User: The target is the RNase III domain of putative ribonuclease 3 from Frog virus 3.

Target sequence: AKSVKDKYIPVIVGRRDLWNKVFTPKSVNPDDNYEALEIVGDGVASYFFPSYFLKRFPQLNSPKGVKTVARLKIYYGSKKSFSSIADSLGFWKFIRSGPVPVNPSTRESLLEDTFEAFLGAVCMAVD

Starting nanobody binder, numbered sequentially: QVQLVESGGGLVQPGGSLRLSCAASRSIFFLSEEGWYRQAPGKERESVASHFGDVSSVYADSVKGRFTISRDNAKNTVYLQMNSLKPEDTAVYYCTTEFIFFLLESWGQGTQVTVSS

Folding the sequences together gives this model.
């Protein structure tokens, strides 16, 4: 509702320091980049996906469901998944680029790292 | 953004079969969950089956072994094959697609399935 938007939008928007880091690879600025946020984001994703699947599918909350939850966590937590999500969110145009041209493998890694850093930044901004 | 249209519902006798179809207005994203929910009169809507890319399908215990969810990516269509139908399967069946990170969810208008003698 309106009160939720009033609480969270100013907090998220006001953390430009975090958003600048999110889109800055190590190759662009080795002293001020997304790596620390990436570590936080990895933890956020590792918590979120299993928690979501267990809440959504209570029948998986049993020994017989463990394999399924693990497979889903791997699927959504993969490099392909994270990079595709980041690309869908339009992150590529904001990622600061270095002097070296980017090949498809490097593009995928930058998108993945930026997505994890984004999750880290969201977590820290609302904490 | 994705529009979903269900078809294939109807009246069927106990023990019979139906195949529900759900046509999507655009290509189904590989990370999207495609699912079927149902709602019987006076009851809350419940998950029936969900399909996660090429990785896994999850079923409600009440339909496991009788219902099969599948996807045809070339036709942007999700199917629910319902075998050995019982009167308790009578409900409006809804097709869904959800991208969980965006909290984005699309629902069809539903198709009635009635299992009666």
């Amino acid at each position: 509702a309106k009160s939720v938007k009033d609480k969270y939008i100013p907090v998220i928007v006001g953390r430009r320091d975090l958003w600048n880091k999110v889109f800055t690879p190590k190759s662009v600025n080795p002293d001020d980049n997304y790596e620390a946020l990436e570590i936080v984001g990895d933890g956020v994703a590792s918590y979120f996906f299993p928690s979501y699947f267990l809440k959504r599918f209570p029948q998986l909350n049993s020994p017989k469901g463990v394999k399924t939850v693990a497979r889903l966590k791997i699927y959504y937590g993969s490099k392909k998944s994270f990079s595709s999500i980041a690309d869908s969110l339009g992150f590529w145009k904001f990622i600061r680029s270095g002097p070296v041209p980017v090949n498809p493998s490097t593009r995928e890694s930058l998108l993945e790292d930026t997505f994890e850093a984004f999750l880290g930044a969201v977590c820290m901004a609302v904490d | 953004q994705v529009q979903l249209v269900e078809s294939g519902g109807g009246l069927v006798q106990p023990g019979g079969s139906l195949r529900l179809s759900c046509a999507a207005s655009r290509s189904i994203f590989f990370l999207s969950e495609e699912g079927w929910y149902r709602q019987a009169p006076g009851k809350e809507r419940e998950s029936v089956a969900s399909h996660f890319g090429d990785v896994s399908s999850v079923y409600a215990d009440s339909v496991k072994g009788r219902f099969t969810i599948s996807r045809d990516n070339a036709k942007n269509t999700v199917y629910l094959q319902m075998n050995s139908l019982k009167p308790e399967d009578t409900a409006v069946y809804y097709c869904t697609t959800e991208f969980i990170f965006f909290l984005l969810e699309s629902w069809g208008q539903g198709t009635q399935v009635t299992v009666s003698s």

Model: Every structure and outcome here is a model's prediction, not an experimental result.

User: Binder Leu31 in CDR1 rests against target Tyr75, Tyr76, Ser81 and Ile85. Does the p.Leu31Gly variant hold on more tightly?

Model: Seemingly not; its predicted grip stays similar, and the starting design remains the baseline. Gly31 keeps a backbone hydrogen bond to target Tyr76, and new packing by binder Phe30 and Ile100 may offset the missing side chain.

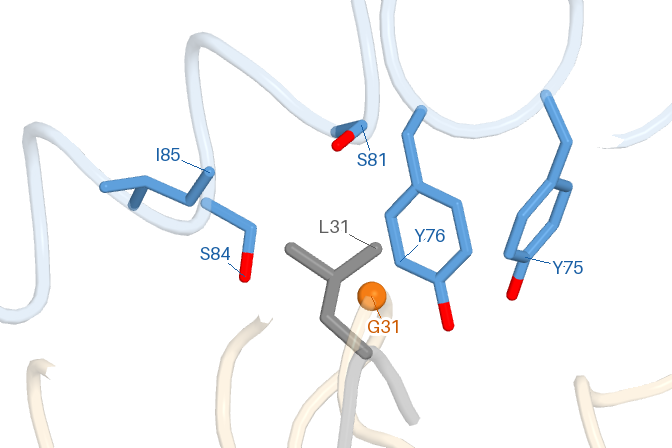
p.Leu31Gly near target Tyr75 and Tyr76, with the old side chain gray, the new residue orange and target residues blue. Only one of the repeated predictions is pictured each time, with dashes for its possible hydrogen bonds; the text goes by what most predictions agree on, which may be fewer bonds.

User: Binder Phe30 meets target Tyr75, Lys80 and Ser84; Gly53 grazes target Tyr75; Val55 meets target Arg71 and Tyr75; Phe102 meets target Ser88 and Leu89. Is binding gained or reduced with p.Phe30His, p.Gly53Asn, p.Val55Ser and p.Phe102Met?

Model: Greatly reduced, in the prediction. The variant cannot be placed reliably, so contacts offer no explanation.

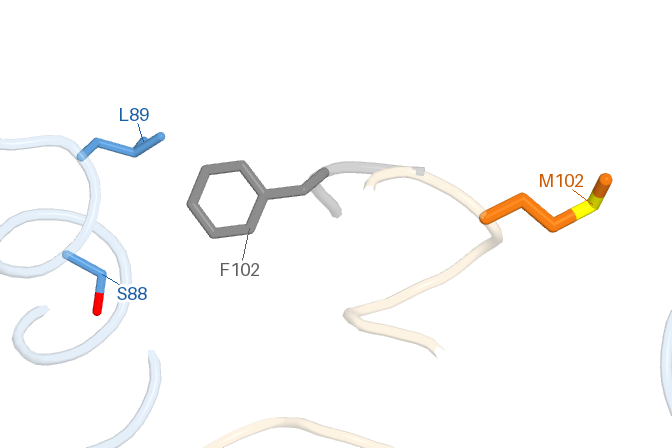
p.Phe102Met overlaid on the baseline pose, beside target Ser88 and Leu89.

User: Binder Val58 in CDR2 lies against target Phe57, Gln59 and Leu60. Could p.Val58Ile boost affinity?

Model: Yes, it is predicted to boost binding, and becomes the baseline. Ile58 keeps those partners and also reaches target Thr68. Its extra carbon probably fills this largely nonpolar patch better.

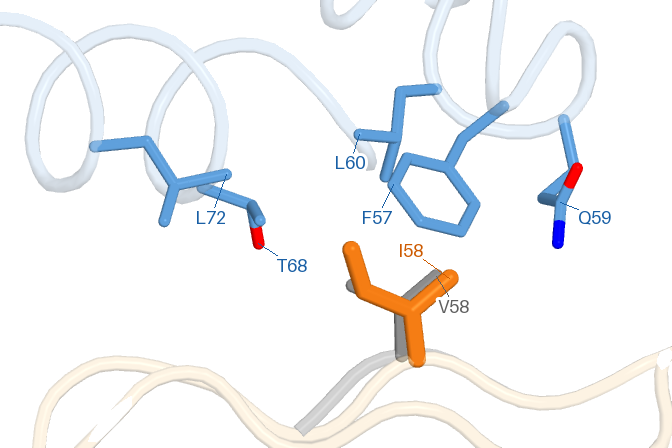
p.Val58Ile among target Phe57, Gln59, Leu60 and Thr68.

User: Binder Phe30 touches target Tyr75, Lys80 and Ser84; Phe52 touches target Phe53, Phe57, Leu72 and Tyr76; Tyr59 hydrogen-bonds to target Gln59; Phe101 touches target Val4, Phe48, Phe49 and Ile85. What is the expected effect of p.Phe30Thr, p.Phe52Val, p.Tyr59Asn and p.Phe101Met?

Model: Essentially none is expected, so the baseline stays. Packing thins at binder positions 30, 52 and 101, but new hydrogen bonds may compensate: binder Ser50 to target Arg56, and binder Gly53 to target Tyr75 and Tyr76.

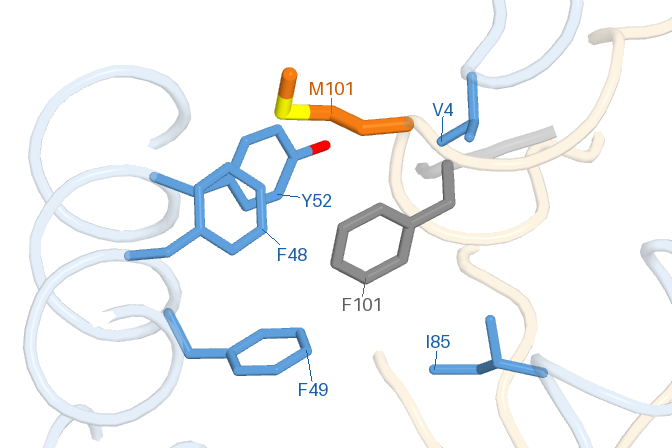
p.Phe101Met near target Val4, Phe48 and Ile85.

User: Binder Glu33 forms a salt bridge with target Arg56, while binder Phe30, Ile58 and Phe102 contact target Tyr75, Phe57 and Leu89, respectively. What's the likely effect of p.Phe30Asp, p.Glu33Met, p.Ile58Ser and p.Phe102Trp?

Model: A large predicted loss in binding, with no dependable structure. Removing the charge pair and the isoleucine's packing could both contribute, but neither is isolated.

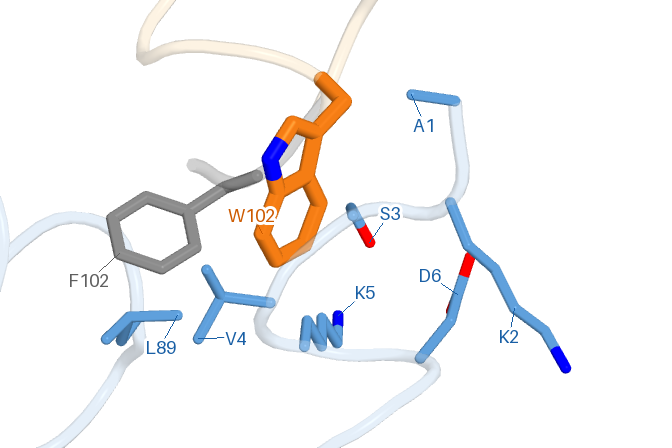
p.Phe102Trp overlaid on the baseline pose, near target Ala1 through Asp6 and Leu89.

User: Binder Phe30 and, faintly, Gly53 touch target Tyr75; Phe52 sits among the target's aromatic rings; Phe102 meets target Leu89. Do p.Phe30Ile, p.Phe52Leu, p.Gly53Val and p.Phe102Met tighten the hold?

Model: Seemingly not; the modelled grip loosens sharply. No trustworthy arrangement emerges, leaving the cause open.

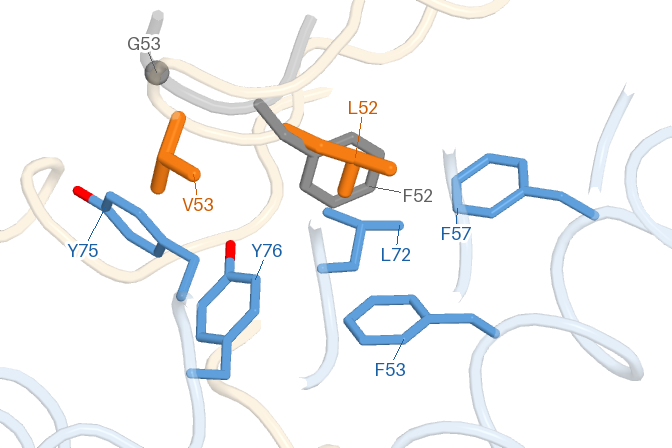
p.Phe52Leu and p.Gly53Val near target Phe53, Phe57, Tyr75 and Tyr76.

User: Binder Asp54, Ser56 and Leu103 only brush target Arg71, Leu72 and Ser3, respectively, while Phe99 leans on target Ile85. Is binding gained or reduced with p.Asp54Leu, p.Ser56Gly, p.Phe99Leu and p.Leu103Pro?

Model: Reduced, as computed. The placement is uncertain, though glycine and proline might alter the loops' shapes.

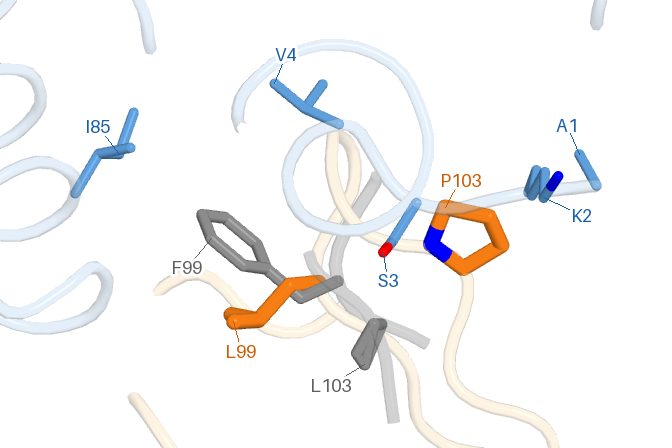
p.Leu103Pro and p.Phe99Leu overlaid on the baseline pose, near target Ser3 and Ile85.

User: Binder Phe30, Leu31 and Phe52 cover the area around target Tyr75 and Tyr76, and Phe102 meets target Leu89. Could p.Phe30Asp, p.Leu31Val, p.Phe52Tyr and p.Phe102Asn boost affinity?

Model: No, predicted binding falls steeply. Polar groups may suit these nonpolar contacts poorly, but there is no reliable structure to check.

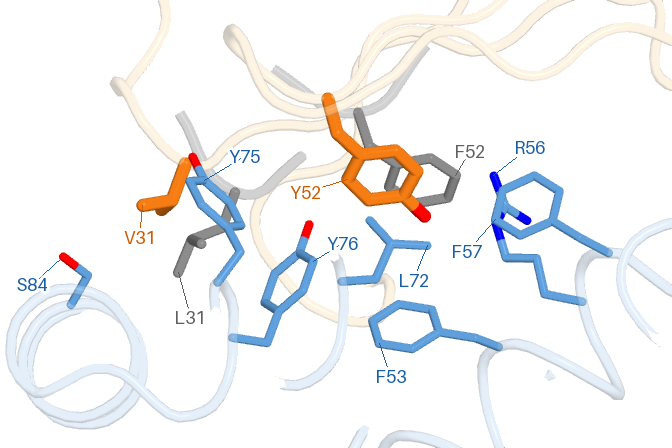
p.Phe52Tyr and p.Leu31Val near target Phe57, Tyr75 and Tyr76.

User: Binder Tyr59 in CDR2 hydrogen-bonds through its backbone to target Gln59. What is the expected effect of p.Tyr59Val?

Model: No real effect on binding is expected, and the baseline stays. Valine keeps the bond, suggesting that the backbone matters more here than the side chain.

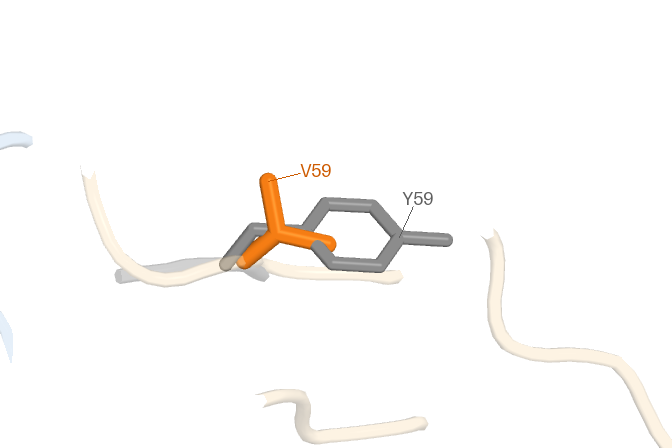
p.Tyr59Val, with no target residue close enough to draw.

User: Binder Asp54 grazes target Arg71; Ser56 grazes target Thr68 and Leu72; Glu98 has no lasting partner; Phe99 touches target Ile85. What's the likely effect of p.Asp54Gly, p.Ser56Ile, p.Glu98His and p.Phe99His?

Model: A predicted gain in binding, and all four enter the baseline. Ile56 nestles against target Arg71, Leu72 and Tyr75, His98 skims target Tyr52 and Arg56, and binder Gly54 and His99 make no stable contact. The isoleucine's added packing is a plausible cause, though it is not tested alone.

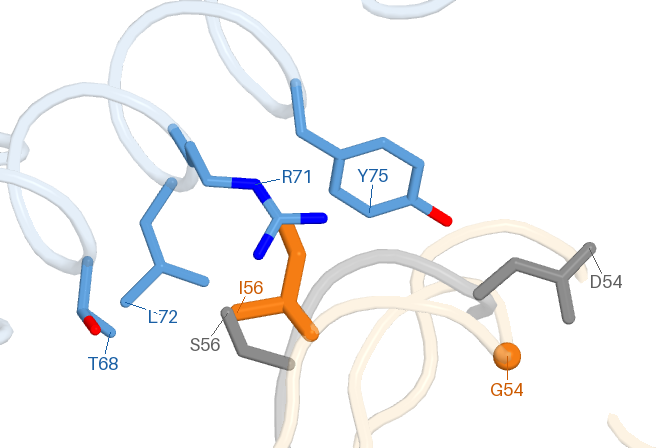
p.Ser56Ile and p.Asp54Gly beside target Arg71, Leu72 and Tyr75.

User: Binder Phe30 and Leu31 both touch target Tyr75 and Ser81; Ile100 touches target Tyr52 and Tyr76; Phe102 now touches target Ser88. Do p.Phe30Ser, p.Leu31Gly, p.Ile100Pro and p.Phe102Leu tighten the hold?

Model: Seemingly yes; predicted binding improves, making this the baseline. Binder Ser30 makes little contact, while Gly31 forms backbone hydrogen bonds to target Tyr75 and Tyr76. In CDR3, Pro100 fits against target Phe49, Tyr52, Phe53 and Tyr76, Leu102 meets target Ile85 and Leu89, and His98 hydrogen-bonds to target Tyr52. Together, the substitutions may seat this loop better on the hydrophobic helices.

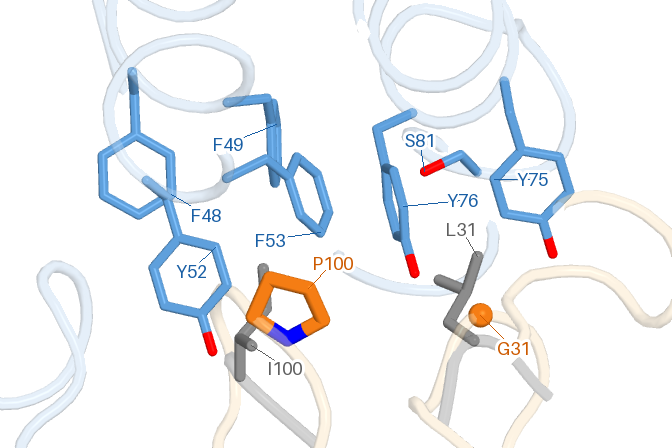
p.Ile100Pro and p.Leu31Gly near target Phe49, Tyr52, Phe53 and Tyr76.

User: Binder Phe52 and Pro100 share target Phe53 and Tyr76; Ile56 meets target Arg71 and Leu72; Ile58 meets target Phe57, Leu60 and Thr68. Is binding gained or reduced with p.Phe52Asp, p.Ile56Ala, p.Ile58Val and p.Pro100Phe?

Model: Much reduced, by prediction. Ala56 loses target Arg71 and Val58 loses target Thr68, although Phe100 adds target Phe48. Asp52 hydrogen-bonds to target Tyr76 but gives up target Phe53 and Phe57. A charge in nonpolar surroundings and thinner CDR2 packing are plausible costs.

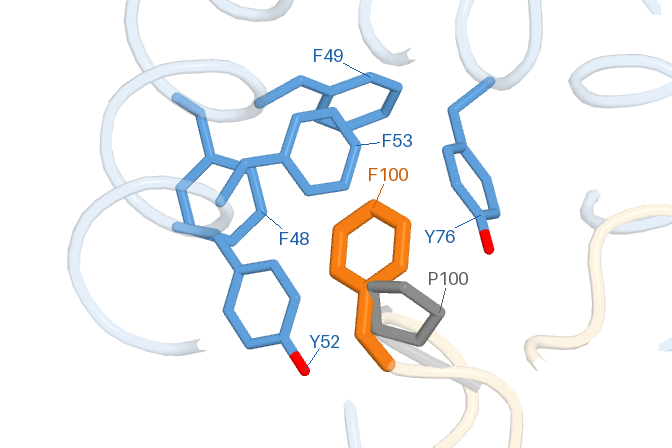
p.Pro100Phe among target Phe48, Phe49, Tyr52, Phe53 and Tyr76.

User: Binder Leu103 in CDR3 lies against target Ala1, Lys2 and Ser3. Could p.Leu103Gly boost affinity?

Model: Yes, computed binding rises, and the substitution joins the baseline. Gly103 only brushes target Ser3, while binder Val55 gains a backbone hydrogen bond to target Arg71. Less bulk beside the target's chain end may let the binder settle better.

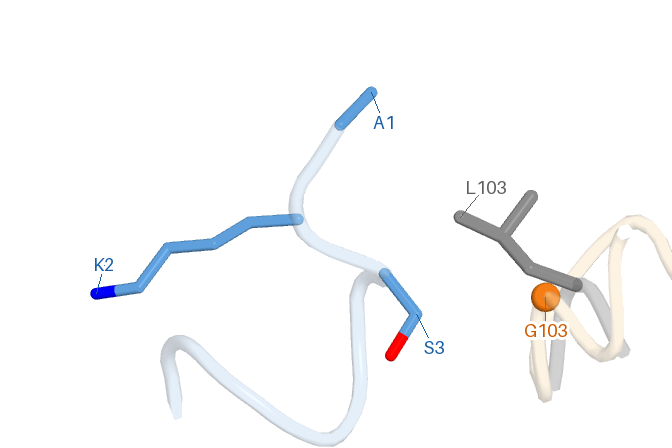
p.Leu103Gly beside target Ala1, Lys2 and Ser3.

User: Given that bond from binder Val55 to target Arg71, what is the expected effect of p.Val55Ser?

Model: Binding is expected to stay level, so the baseline keeps valine. Ser55 hardly reaches target Arg71 and Ile58 loses target Thr68, but a new backbone hydrogen bond from binder Gly53 to target Tyr76 may compensate.

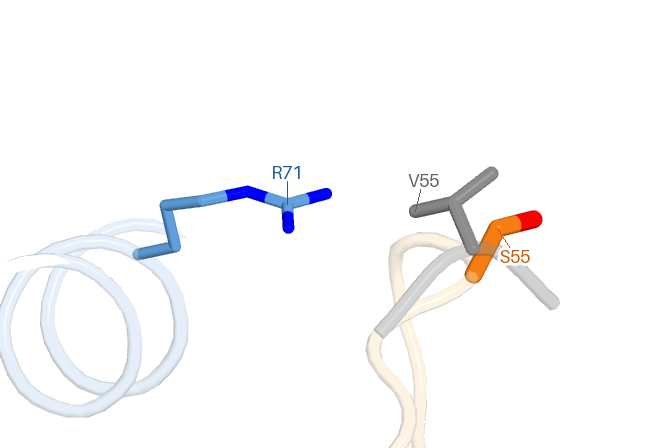
p.Val55Ser beside target Arg71.

User: Binder Glu34 has no stable contact; Ile58 reaches target Thr68; His99 now touches target Ile85; Phe101 meets target Val4, Lys5, Phe48, Ile85, Phe115 and Leu119. What's the likely effect of p.Glu34Met, p.Ile58Val, p.His99Asn and p.Phe101Leu?

Model: A large loss in modelled binding. Met34 stays unengaged, Val58 loses target Thr68 and Asn99 loses target Ile85. Leu101 trades target Lys5 and Leu119 for target Phe49 and a backbone bond to target Val4. The scattered packing losses may add up.

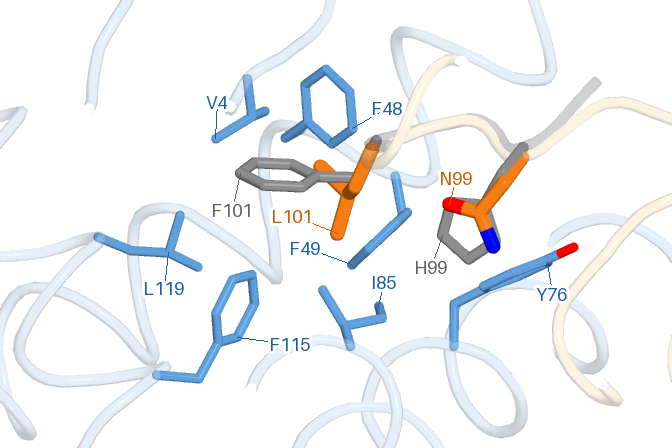
p.Phe101Leu and p.His99Asn near target Phe48, Ile85, Phe115 and Leu119.

User: Binder Gly31 hydrogen-bonds to target Tyr76; Ile58 reaches target Thr68; His99 touches target Ile85; Leu102 touches target Ile85 and Leu89. Do p.Gly31Leu, p.Ile58Val, p.His99Met and p.Leu102Asn tighten the hold?

Model: Seemingly not; the predicted grip loosens greatly. Leu31 restores packing around target Tyr75, but Val58 loses target Thr68, Met99 disengages, and Asn102 swaps its nonpolar contacts for a hydrogen bond to target Ser88. Reduced hydrophobic contact at these three positions probably contributes.

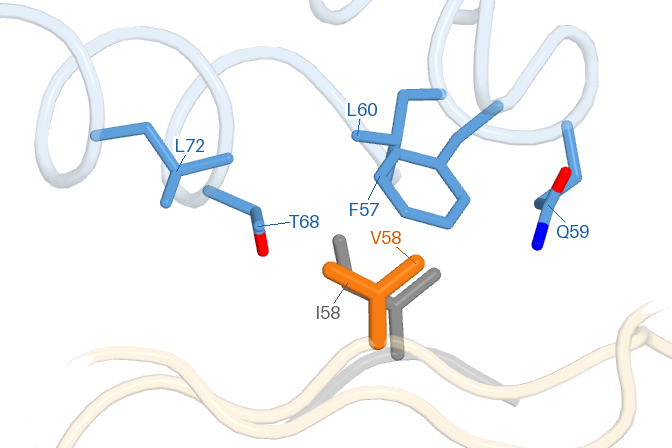
p.Ile58Val near target Phe57, Leu60 and Thr68.

User: Which design is best overall, and what does this target want?

Model: The baseline that adds p.Leu103Gly is best, with predicted binding far above the starting design's: QVQLVESGGGLVQPGGSLRLSCAASRSIFSGSEEGWYRQAPGKERESVASHFGGVISIYADSVKGRFTISRDNAKNTVYLQMNSLKPEDTAVYYCTTHHPFLGLESWGQGTQVTVSS

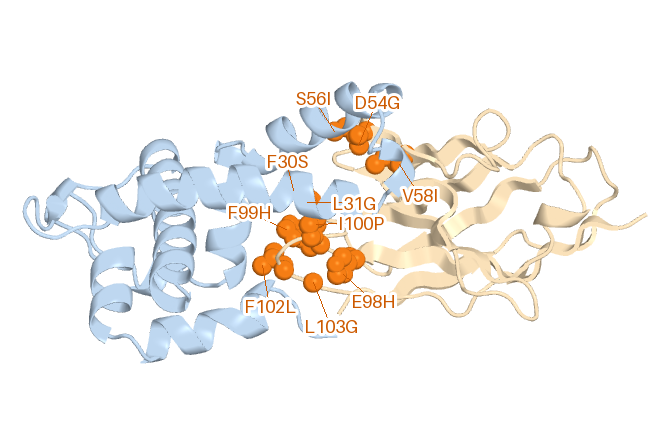
The final complex, with the target pale blue, the binder pale orange and side chains differing from the start as orange spheres.

The predictions favor nonpolar coverage of the target's helices, by binder Phe52, Ile56 and Ile58 in CDR2 and by compact Pro100, aromatic Phe101 and aliphatic Leu102 in CDR3. Polar links complete the interface: acidic binder Glu33 and framework Tyr37 and Ser47 engage target Arg56, while the binder's backbone at 31, 55 and 59 bonds to target Tyr76, Arg71 and Gln59, respectively. Those three binder positions each tolerate a different side chain.

Only isoleucine at 58 and glycine at 103 show predicted gains on their own. The predictions argue against shrinking binder position 58 or keeping leucine's bulk at 103. More tentatively, since these substitutions come in groups, they disfavor a charge at 52, a polar residue at 102, replacing Gly53 and removing the acid at 33.